# How a nanobody meets a C40 family peptidase, one mutation at a time

The target is a C40 family peptidase from the *Burkholderia cepacia* complex, and the binder is a nanobody.

Target sequence: MDEQIGDESSLSSESNTPIAVESTLERLRSEALRLIGVHYRYGGTTPQTGFDCSGLVLYVLHHTTTLYVGRTAASMATEGRRVQRAELRVGDLVFFNTRGKVYSHVGIYLGGGQFIHSPSAGGRVRVEDLDDAYWHARYSGARRLIL

Starting design, the first reference: EVQLVESGGGLVQAGDSLRLSCTASGRTSSIYLTAWFRQAPGKEREFVSVIVRIIDSTDYADSVRGRFSISADSAKNTVYLQMNSLKPEDTAVYYCAVHTKGGVVQRGAPGAYDHWGQGTQVTVSS

A model of the two together, with the target as the first chain:
């Protein structure tokens, strides 16, 4: 009893035209930037409570797309289409290995080599560069959920 | 492991309101999405509304936006669909559905939902 699971139709959006996708990505970028300065909070998923890394991603995607995404960076890292560094686009999820665990941290690519994230306790939502030595060394890959 | 029971359907006239209820039992702590779908005779099951439980965010199909409202009472494990300004085109069997598996799904796709209620009939006469 072996079942192959590869139905990608469940990830498709009903409004997945090129114009609709571009509009969604613009809203996503705007929503993410609006959240700069929100405090980091372990387990947090709203601006009022604060965000952890995946809580920020979950919030932005839920408010700008028709997607539901799971709660953790690790679960997000197994979803969607794998994207090479050179092909990154606004809205792609970027993953990092922090504290010795792969896919332990996630942010949202904003274009221009930049990503937004909620970094860690004591920090605030902010934009950083993928080429910064710290993040470059920890980069673990990217996923595209908005097709 | 999760069971859903819809109630509140019935026969009403155009312009009337109804409130549907979906009460969950079993492993309700794993419910990430609760949605309403509807199916009219001879038509495909279509998305009506969803509430994203962990951020208490809602969304609606364009055909019902502004007329229908989804809400949750976590203490009662119940999600409501308030349907105002009903039209004959709203006539359908209404289904409650939940997503419990996590991962990435399209909130409006029936395939995203792993548990379904039995449905409740809503009939709107002109």
């Amino acid at each position: 009893m072996d079942e192959q699971i590869g139905d990608e139709s469940s990830l498709s959006s009903e409004s997945n035209t090129p114009i609709a996708v571009e509009s969604t990505l613009e809203r996503l970028r705007s929503e993410a930037l609006r959240l700069i300065g929100v405090h980091y909070r372990y387990g947090g998923t709203t601006p009022q409570t604060g965000f952890d890394c995946s809580g920020l991603v979950l919030y932005v995607l839920h408010h700008t797309t028709t997607l539901y995404v799971g709660r953790t960076a690790a679960s997000m890292a197994t979803e969607g289409r794998r994207v090479q560094r050179a092909e990154l686009r606004v809205g792609d999820l970027v993953f990092f290995n922090t504290r010795g665990k792969v896919y332990s941290h996630v942010g949202i690519y904003l274009g221009g080599g930049q990503f937004i994230h909620s970094p860690s306790a004591g920090g605030r939502v902010r934009v950083e560069d993928l080429d910064d030595a710290y993040w470059h060394a920890r980069y673990s890959g990217a996923r595209r959920l908005i097709l | 492991e999760v069971q859903l029971v819809e109630s509140g359907g019935g026969l009403v006239q155009a312009g009337d309101s109804l409130r549907l209820s979906c009460t969950a039992s079993g492993r309700t702590s794993s419910i990430y999405l609760t949605a309403w779908f509807r199916q009219a005779p001879g038509k495909e099951r279509e998305f009506v509304s969803v509430i994203v439980r962990i951020i208490d965010s809602t969304d609606y199909a364009d055909s019902v936006r502004g007329r229908f409202s989804i809400s949750a009472d976590s203490a009662k494990n119940t999600v409501y669909l308030q349907m105002n300004s009903l039209k004959p085109e709203d006539t359908a069997v209404y289904y409650c559905a939940v997503h419990t598996k996590g991962g990435v799904v399209q909130r409006g796709a029936p395939g995203a939902y792993d548990h379904w209620g039995q449905g409740t009939q809503v009939t709107v006469s002109s």

Both the structures and the binding effects described here are computed, judged from modelled complexes and the quality of their interfaces; nothing has been measured.

## CDR1 and CDR2, facing Tyr68 and His62

**Trial 1** combines L33N + I55Q + R107H. In the reference, the binder's Leu33, in CDR1, rests against the target's Tyr68. Ile55, in CDR2, touches Thr45, Leu58 and His62 of the target. Arg107, in CDR3, does the most: its side chain hydrogen-bonds to the target backbone at His62, Thr65 and Leu67, its own backbone pairs with that of Thr66, and it also lies against Thr66, Leu67 and Tyr68.

Computed binding goes down, and the reference stays as it is. The model gives no trustworthy placement for this variant, so there are no new contacts to read. A likely factor is that two greasy side chains become polar where they met the target, but Arg107 changes too, and the trial cannot say which mutation matters most.

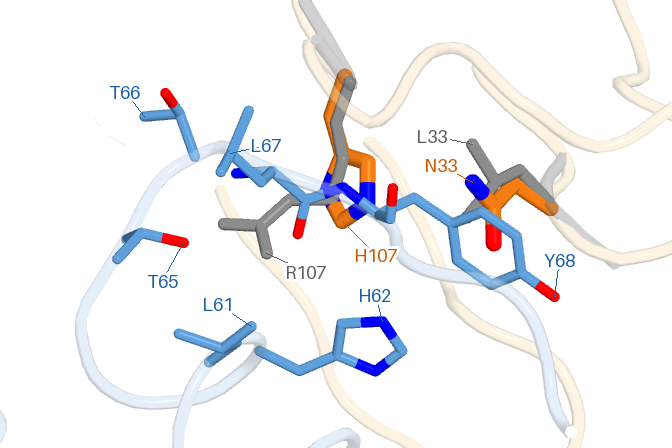
Close-up of L33N and R107H near the target's His62, Thr65, Thr66, Leu67 and Tyr68, with the old side chains gray, the new ones orange and the target's residues blue. Each close-up shows one of several predicted models, with close polar atoms joined by dashes; the text goes by what most predictions agree on, which may be fewer bonds.

**Trial 2** combines L33D + V52P + I55V. Leu33 and Ile55 have the contacts just described. Val52, also in CDR2, touches the target's His62 and Tyr68.

Again computed binding goes down, and the starting design remains the reference. The pose is too uncertain to show what the new residues do. One plausible contributor is Asp33, which would put a charge where a hydrophobic side chain met an aromatic ring; the other two mutations may share the blame.

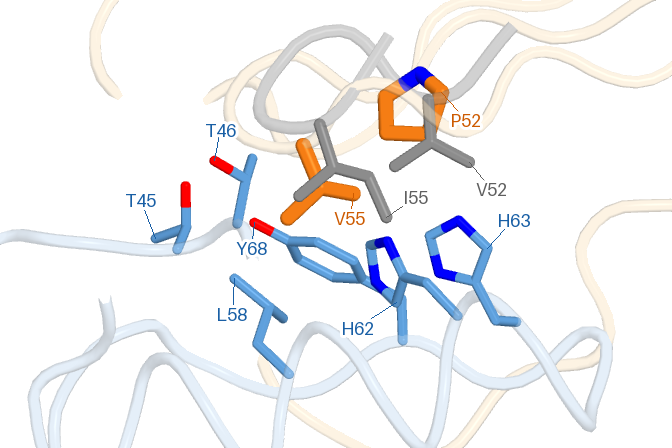
Close-up of V52P and I55V near the target's Thr45, Leu58, His62 and Tyr68.

**Trial 3** makes a single mutation, S57A. Ser57 sits in CDR2 and only brushes the target's His63.

Computed binding goes up, so the design with Ala57 becomes the reference. Ala57 now rests against the target's His62, and elsewhere the side chain of the binder's Arg107 gains a hydrogen bond to that same histidine. Losing the hydroxyl may make this spot easier to bury, since alanine has no polar group to satisfy.

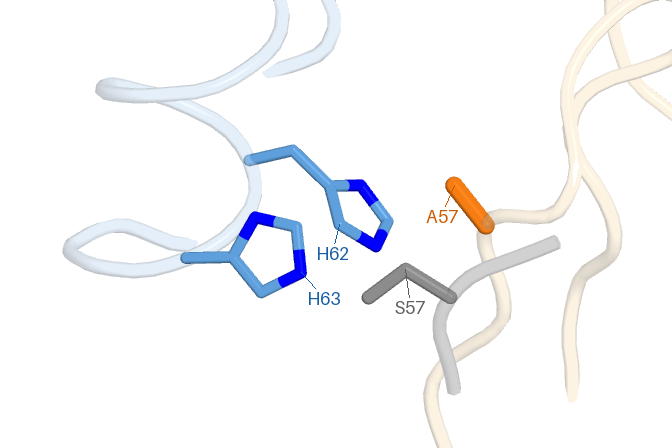
Close-up of S57A near the target's His62 and His63.

## CDR3, from Ser10 to Glu79

**Trial 4** is A109R. Ala109 lies in CDR3 and has no lasting contact with the target.

Computed binding goes down, and the reference keeps Ala109. The new arginine makes only glancing contact with the target's Ser12, Ser13 and Glu14, while Arg107 loses its hydrogen bond to the side chain of His62. The long side chain seems to find too little here to repay that loss.

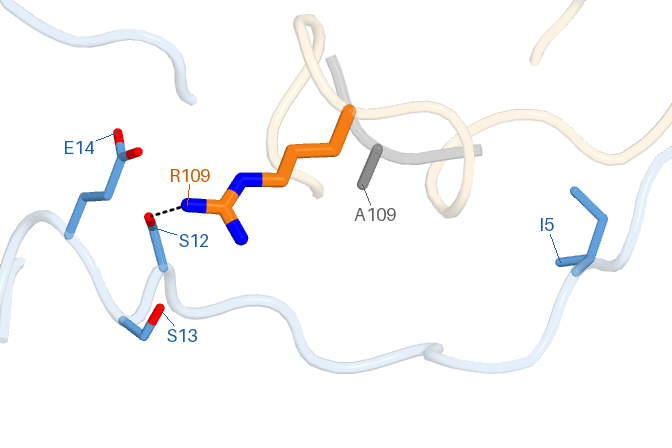
Close-up of A109R near the target's Ile5, Ser12, Ser13 and Glu14.

**Trial 5** is V105F. Val105, in CDR3, pairs backbone to backbone with the target's Tyr68 and also lies against that residue.

This time computed binding goes down a great deal, and Val105 stays in the reference. No dependable pose comes out, so the fate of the backbone pairing is unknown. Phenylalanine is much bulkier than valine, and the likely trouble is a lack of room for it.

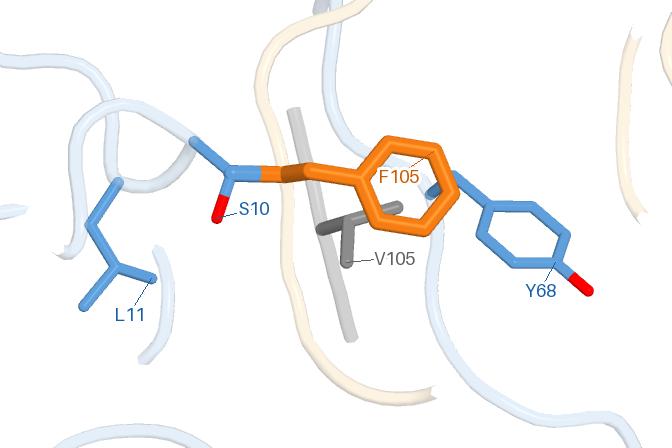
Close-up of V105F near the target's Ser10, Leu11 and Tyr68.

**Trial 6** combines V104L + Q106D + A109R, all in CDR3. In the reference, Val104 touches the target's Val69, Glu79 and Leu145. Gln106 hydrogen-bonds to Thr66 through its side chain and touches Leu67. Ala109 still has no steady partner.

Computed binding goes up, and all three mutations pass into the reference. Leu104 keeps its predecessor's contacts, adds Leu11 and Leu67, and its backbone hydrogen-bonds to Glu79. Asp106 keeps a hydrogen bond to Thr66, swaps the Leu67 contact for Leu11, and pairs backbone to backbone with Ser10. Arg109 now rests against Leu11 and Ser12. The binder's Ile54 gains contact with Tyr68, and Val105 with Ser10. Arg107 pays part of the price: it gains a side-chain bond to the backbone of Thr66 but loses its bond to the His62 side chain and its contacts with Leu67.

The larger leucine probably helps by covering more hydrophobic surface. Still, the gain belongs to the set. A109R alone went the other way in trial 4, so its value appears to depend on its neighbors, and nothing here separates V104L from Q106D.

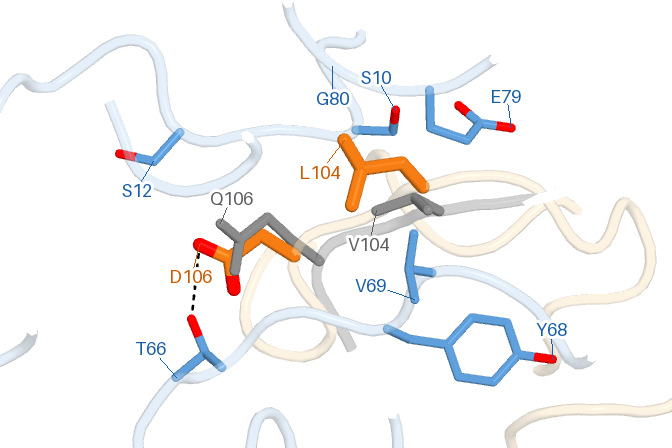
Close-up of V104L and Q106D near the target's Ser10, Thr66, Val69 and Glu79.

**Trial 7** is G103D. Gly103, in CDR3, comes near the target's Tyr68, Val69 and Glu79 without settling on any of them.

Computed binding goes up, and Asp103 joins the reference. Yet the contacts hardly change: the aspartate skims the same three residues. They do not explain the gain, which is surprising, because a negative charge near Glu79 would normally be expected to cost something.

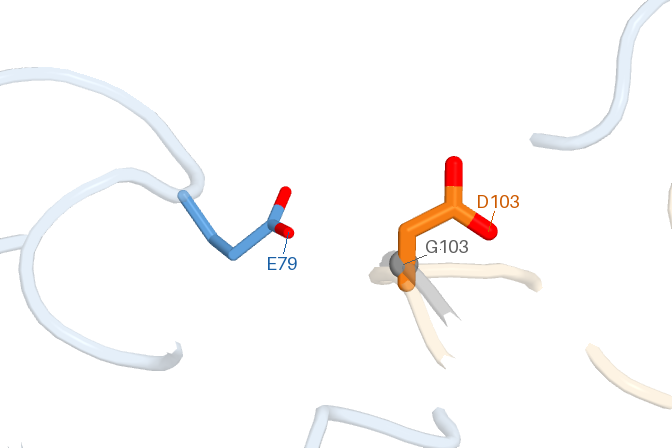
Close-up of G103D near the target's Glu79.

## CDR2 at Thr45 and Leu58, and CDR3 near Glu79

**Trial 8** is I55L, which swaps one hydrophobic side chain in CDR2 for another of the same size but different branching. Ile55 touches the target's Thr45, Leu58 and His62.

Computed binding goes up, and Leu55 enters the reference. It touches exactly the same three residues. The improvement may come from a better fit of leucine's shape, but the list of contacts cannot confirm that.

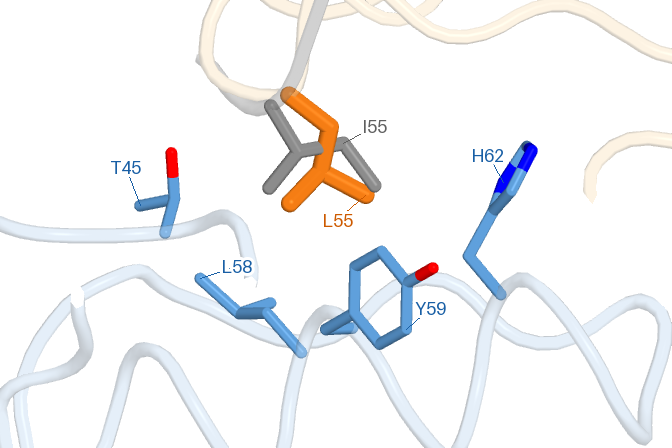
Close-up of I55L near the target's Thr45, Leu58, Tyr59 and His62.

**Trial 9** is D103G, which reverses trial 7 now that Leu55 is present. Asp103 skims the target's Tyr68, Val69 and Glu79.

Computed binding goes down, and the reference keeps Asp103. Gly103 still passes close to Tyr68 and Glu79, though no longer to Val69. The preference for aspartate therefore holds in both directions, but such faint contacts give no firm reason for it.

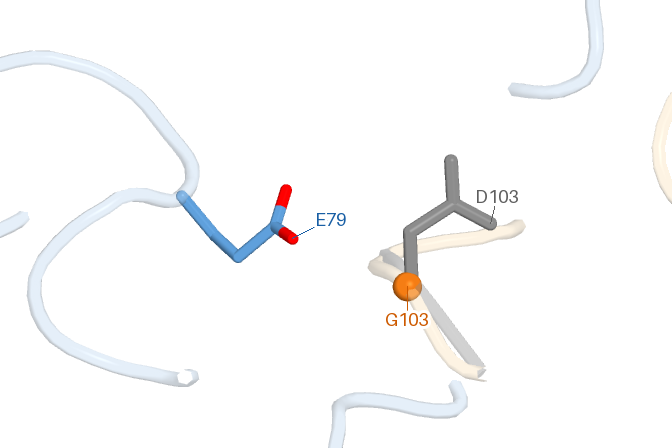
Close-up of D103G near the target's Glu79.

**Trial 10** is I54V. Ile54, in CDR2, hydrogen-bonds through its backbone to the target's Thr45, and its side chain touches Leu58, Tyr68 and Arg71.

Computed binding barely moves, and the reference keeps Ile54. Val54 retains the backbone bond and the contact with Arg71 but gives up Leu58 and Tyr68. Valine is only slightly smaller and just as nonpolar, which may be why the loss goes almost unnoticed.

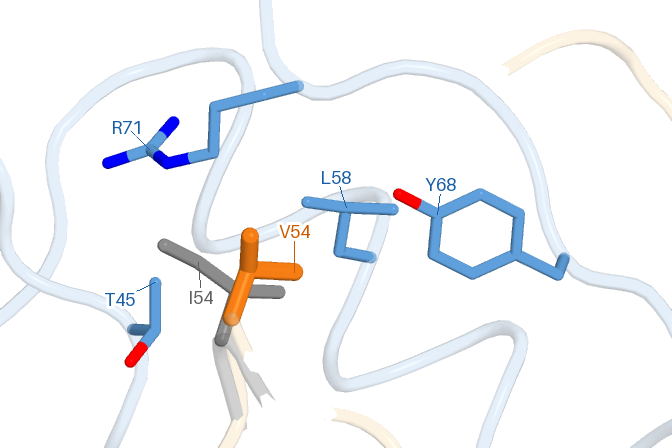
Close-up of I54V near the target's Thr45, Leu58, Tyr68 and Arg71.

## CDR3 position 106, and the hydrophobic contacts of 55 and 104

**Trial 11** is D106E, which keeps the negative charge but lengthens the side chain. Asp106 pairs backbone to backbone with the target's Ser10, touches Leu11 and hydrogen-bonds to Thr66.

Computed binding goes down, so Asp106 stays. Glu106 holds on to Thr66 and now touches Thr66 and Leu67, but the pairing with Ser10 and the contact with Leu11 are gone. The whole binder also shifts. Arg107 gains contact with Tyr68, while Tyr32 loses Tyr68, Ile54 loses Arg71, and the backbone of Thr58 loses its hydrogen bond to His62. Since the charge is unchanged, the extra length is the likely culprit.

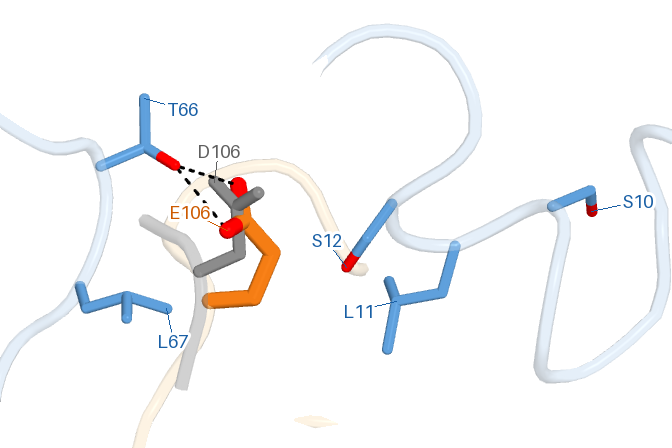
Close-up of D106E near the target's Ser10, Leu11, Thr66 and Leu67.

**Trial 12** combines L55A + L104M + G111S. Leu55 touches the target's Thr45, Leu58 and His62. Leu104 touches Leu11, Leu67, Val69, Glu79 and Leu145. Gly111, in CDR3, passes near Glu8, Ser9 and Ser10.

Computed binding goes down a great deal, and none of the three is kept. Ala55 merely grazes Thr45, Thr46 and Leu58. Met104 keeps Val69, Glu79 and Leu145 and gains a backbone bond to Glu79, but loses Leu11 and Leu67. Ser111 has no steady contact. Elsewhere in CDR2, the backbone bonds from Ile54 to Thr45 and from Thr58 to His62 disappear, as does Ala57's contact with His62. Alanine is probably too small to fill leucine's place at 55, though the trial does not isolate that mutation.

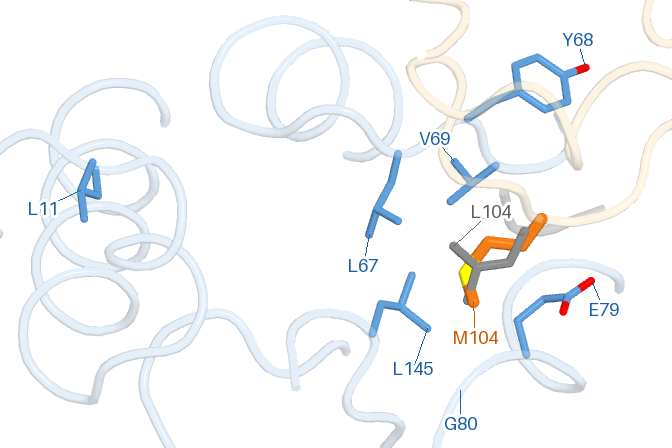
Close-up of L104M near the target's Leu11, Leu67, Val69, Glu79 and Leu145.

**Trial 13** is D106Y, at the position tested in trial 11. Asp106 has its contacts with the target's Ser10, Leu11 and Thr66, as before.

Computed binding falls a long way, and the reference again keeps Asp106. Tyr106 turns to other residues, touching Leu67, Ile146 and Leu147 and hydrogen-bonding through its side chain to the backbone of Ile146. All of the aspartate's contacts are lost. So are those of Leu104 with Leu11 and Val105 with Ser10, along with the bond from Arg109's side chain to the backbone of Ser9. A large aromatic ring is probably too big to take the place of the small, charged aspartate.

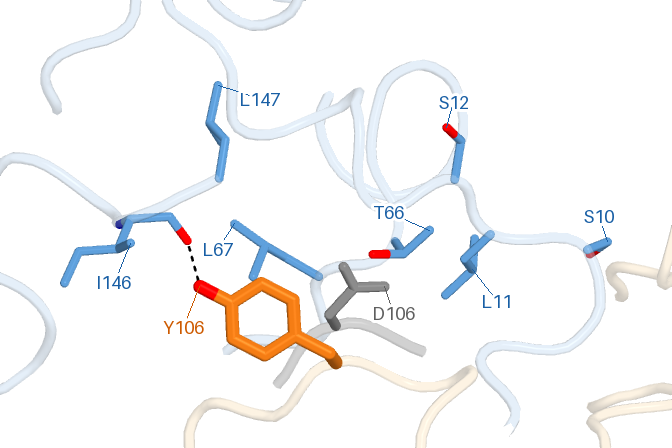
Close-up of D106Y near the target's Ser10, Leu11, Thr66, Ile146 and Leu147.

## CDR1 and CDR3 around Tyr68 and Gly70

**Trial 14** is Y32S. Tyr32, in CDR1, rests against the target's Tyr68.

Computed binding stays about level, and the reference keeps Tyr32. Ser32, though far smaller, still touches Tyr68. The aromatic ring seems to add little at this position.

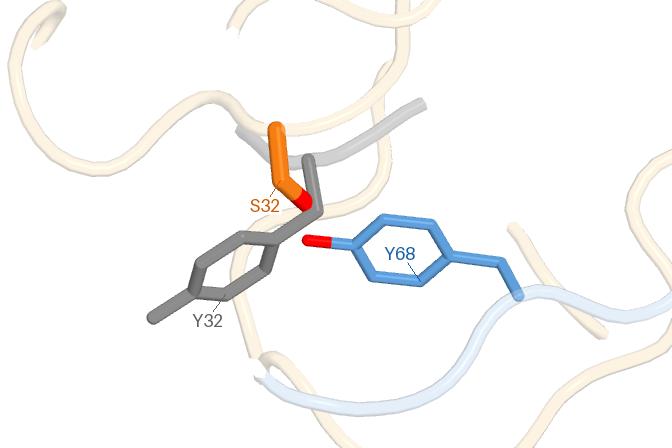
Close-up of Y32S near the target's Tyr68.

**Trial 15** is G102N. Gly102, in CDR3, pairs backbone to backbone with the target's Gly70.

Computed binding goes down, and Gly102 remains. Asn102 looks busy: its side chain hydrogen-bonds to Tyr68 and to the backbone of Arg71, and it lies against Gly70. But the backbone pairing with Gly70 is lost, and the new polar contacts apparently do not make up for it.

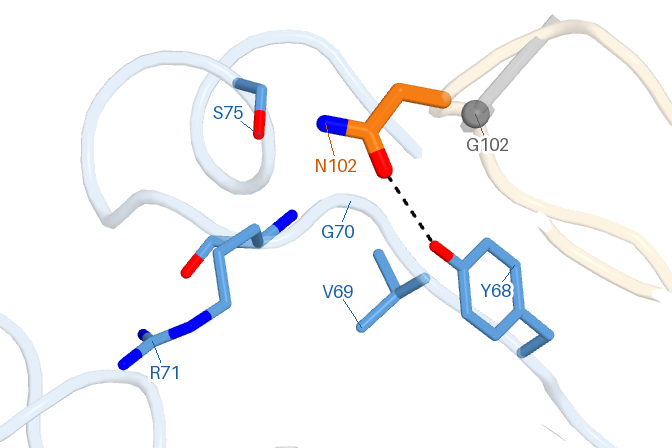
Close-up of G102N near the target's Tyr68, Gly70 and Arg71.

**Trial 16** is H99Y. His99, in CDR3, lies against the target's Tyr68.

Computed binding goes down, and the reference keeps His99. Tyr99 still touches Tyr68, so the visible damage is elsewhere. Arg109 loses its side-chain bonds to the backbone of Ser9 and Leu11 and its contact with Leu11, while Asp103 ends up close to Glu79, a pairing of like charges. The bulkier ring may be disturbing the rest of CDR3.

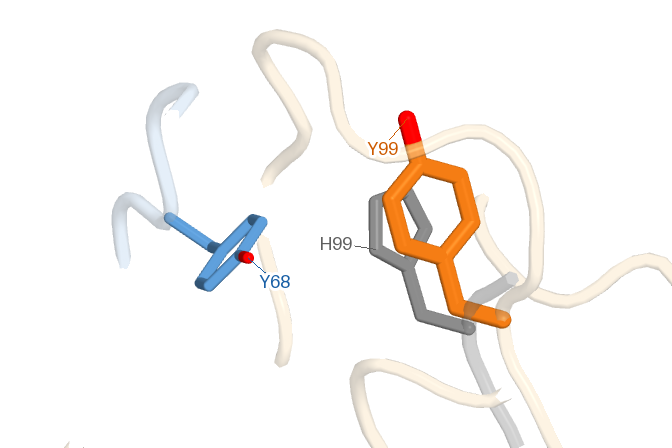
Close-up of H99Y near the target's Tyr68.

## The whole interface

The best design overall is the reference left standing after trial 16. It carries S57A, V104L, Q106D, A109R, G103D and I55L, and its computed binding is far above that of the starting design.

Final design: EVQLVESGGGLVQAGDSLRLSCTASGRTSSIYLTAWFRQAPGKEREFVSVIVRILDATDYADSVRGRFSISADSAKNTVYLQMNSLKPEDTAVYYCAVHTKGDLVDRGRPGAYDHWGQGTQVTVSS

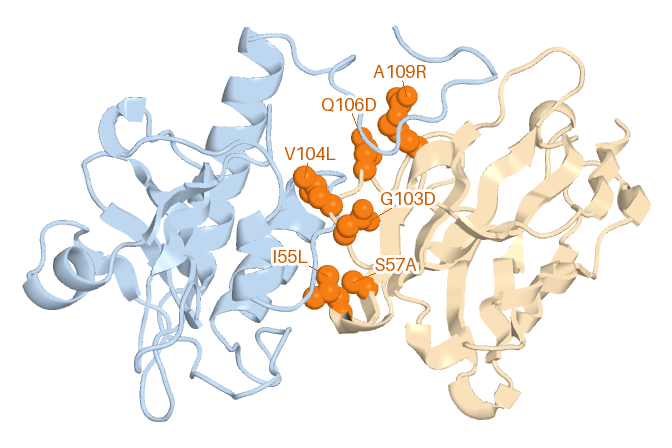
The whole final complex, with the target in pale blue, the binder in pale orange and the side chains that differ from the starting design as orange spheres.

In this model, Arg109 forms a salt bridge with the target's Asp7, hydrogen-bonds to the backbone of Ser9 and Leu11, and rests against Leu11 and Ser12. Arg107 still reaches the backbone of His62, Thr65, Thr66 and Leu67.

## What this target wants from a binder

The predictions favor a hydrophobic CDR2. At 55, leucine does better than isoleucine, and every design with glutamine, valine or alanine there fares worse, though always alongside other mutations. Position 57 favors small, nonpolar alanine over serine. Position 54 accepts isoleucine or valine.

Around the target's Tyr68, valine at 105 is strongly preferred to phenylalanine, and histidine at 99 to tyrosine. Position 32 tolerates either tyrosine or serine. Leucine at 33 and valine at 52 look worth keeping, but their replacements were tested only in combinations.

In the rest of CDR3, glycine at 102 preserves a backbone pairing that asparagine loses. Aspartate at 106 is favored over both longer glutamate and bulky tyrosine; its advantage over glutamine appeared only together with other mutations. Leucine at 104 suits the target's hydrophobic patch of Leu11, Leu67, Val69 and Leu145, with the same caution. Aspartate at 103 beats glycine in both directions, for reasons the contacts do not reveal.

Arginine at 107 anchors the loop through the target's backbone, and the one design that replaced it did worse. Arginine at 109 is conditional: unhelpful alone, it belongs to a successful set with Leu104 and Asp106.

What to avoid, on these predictions, is extra bulk at 99, 105 or 106, a shrunken side chain at 55, and any new contact bought by giving up a backbone pairing.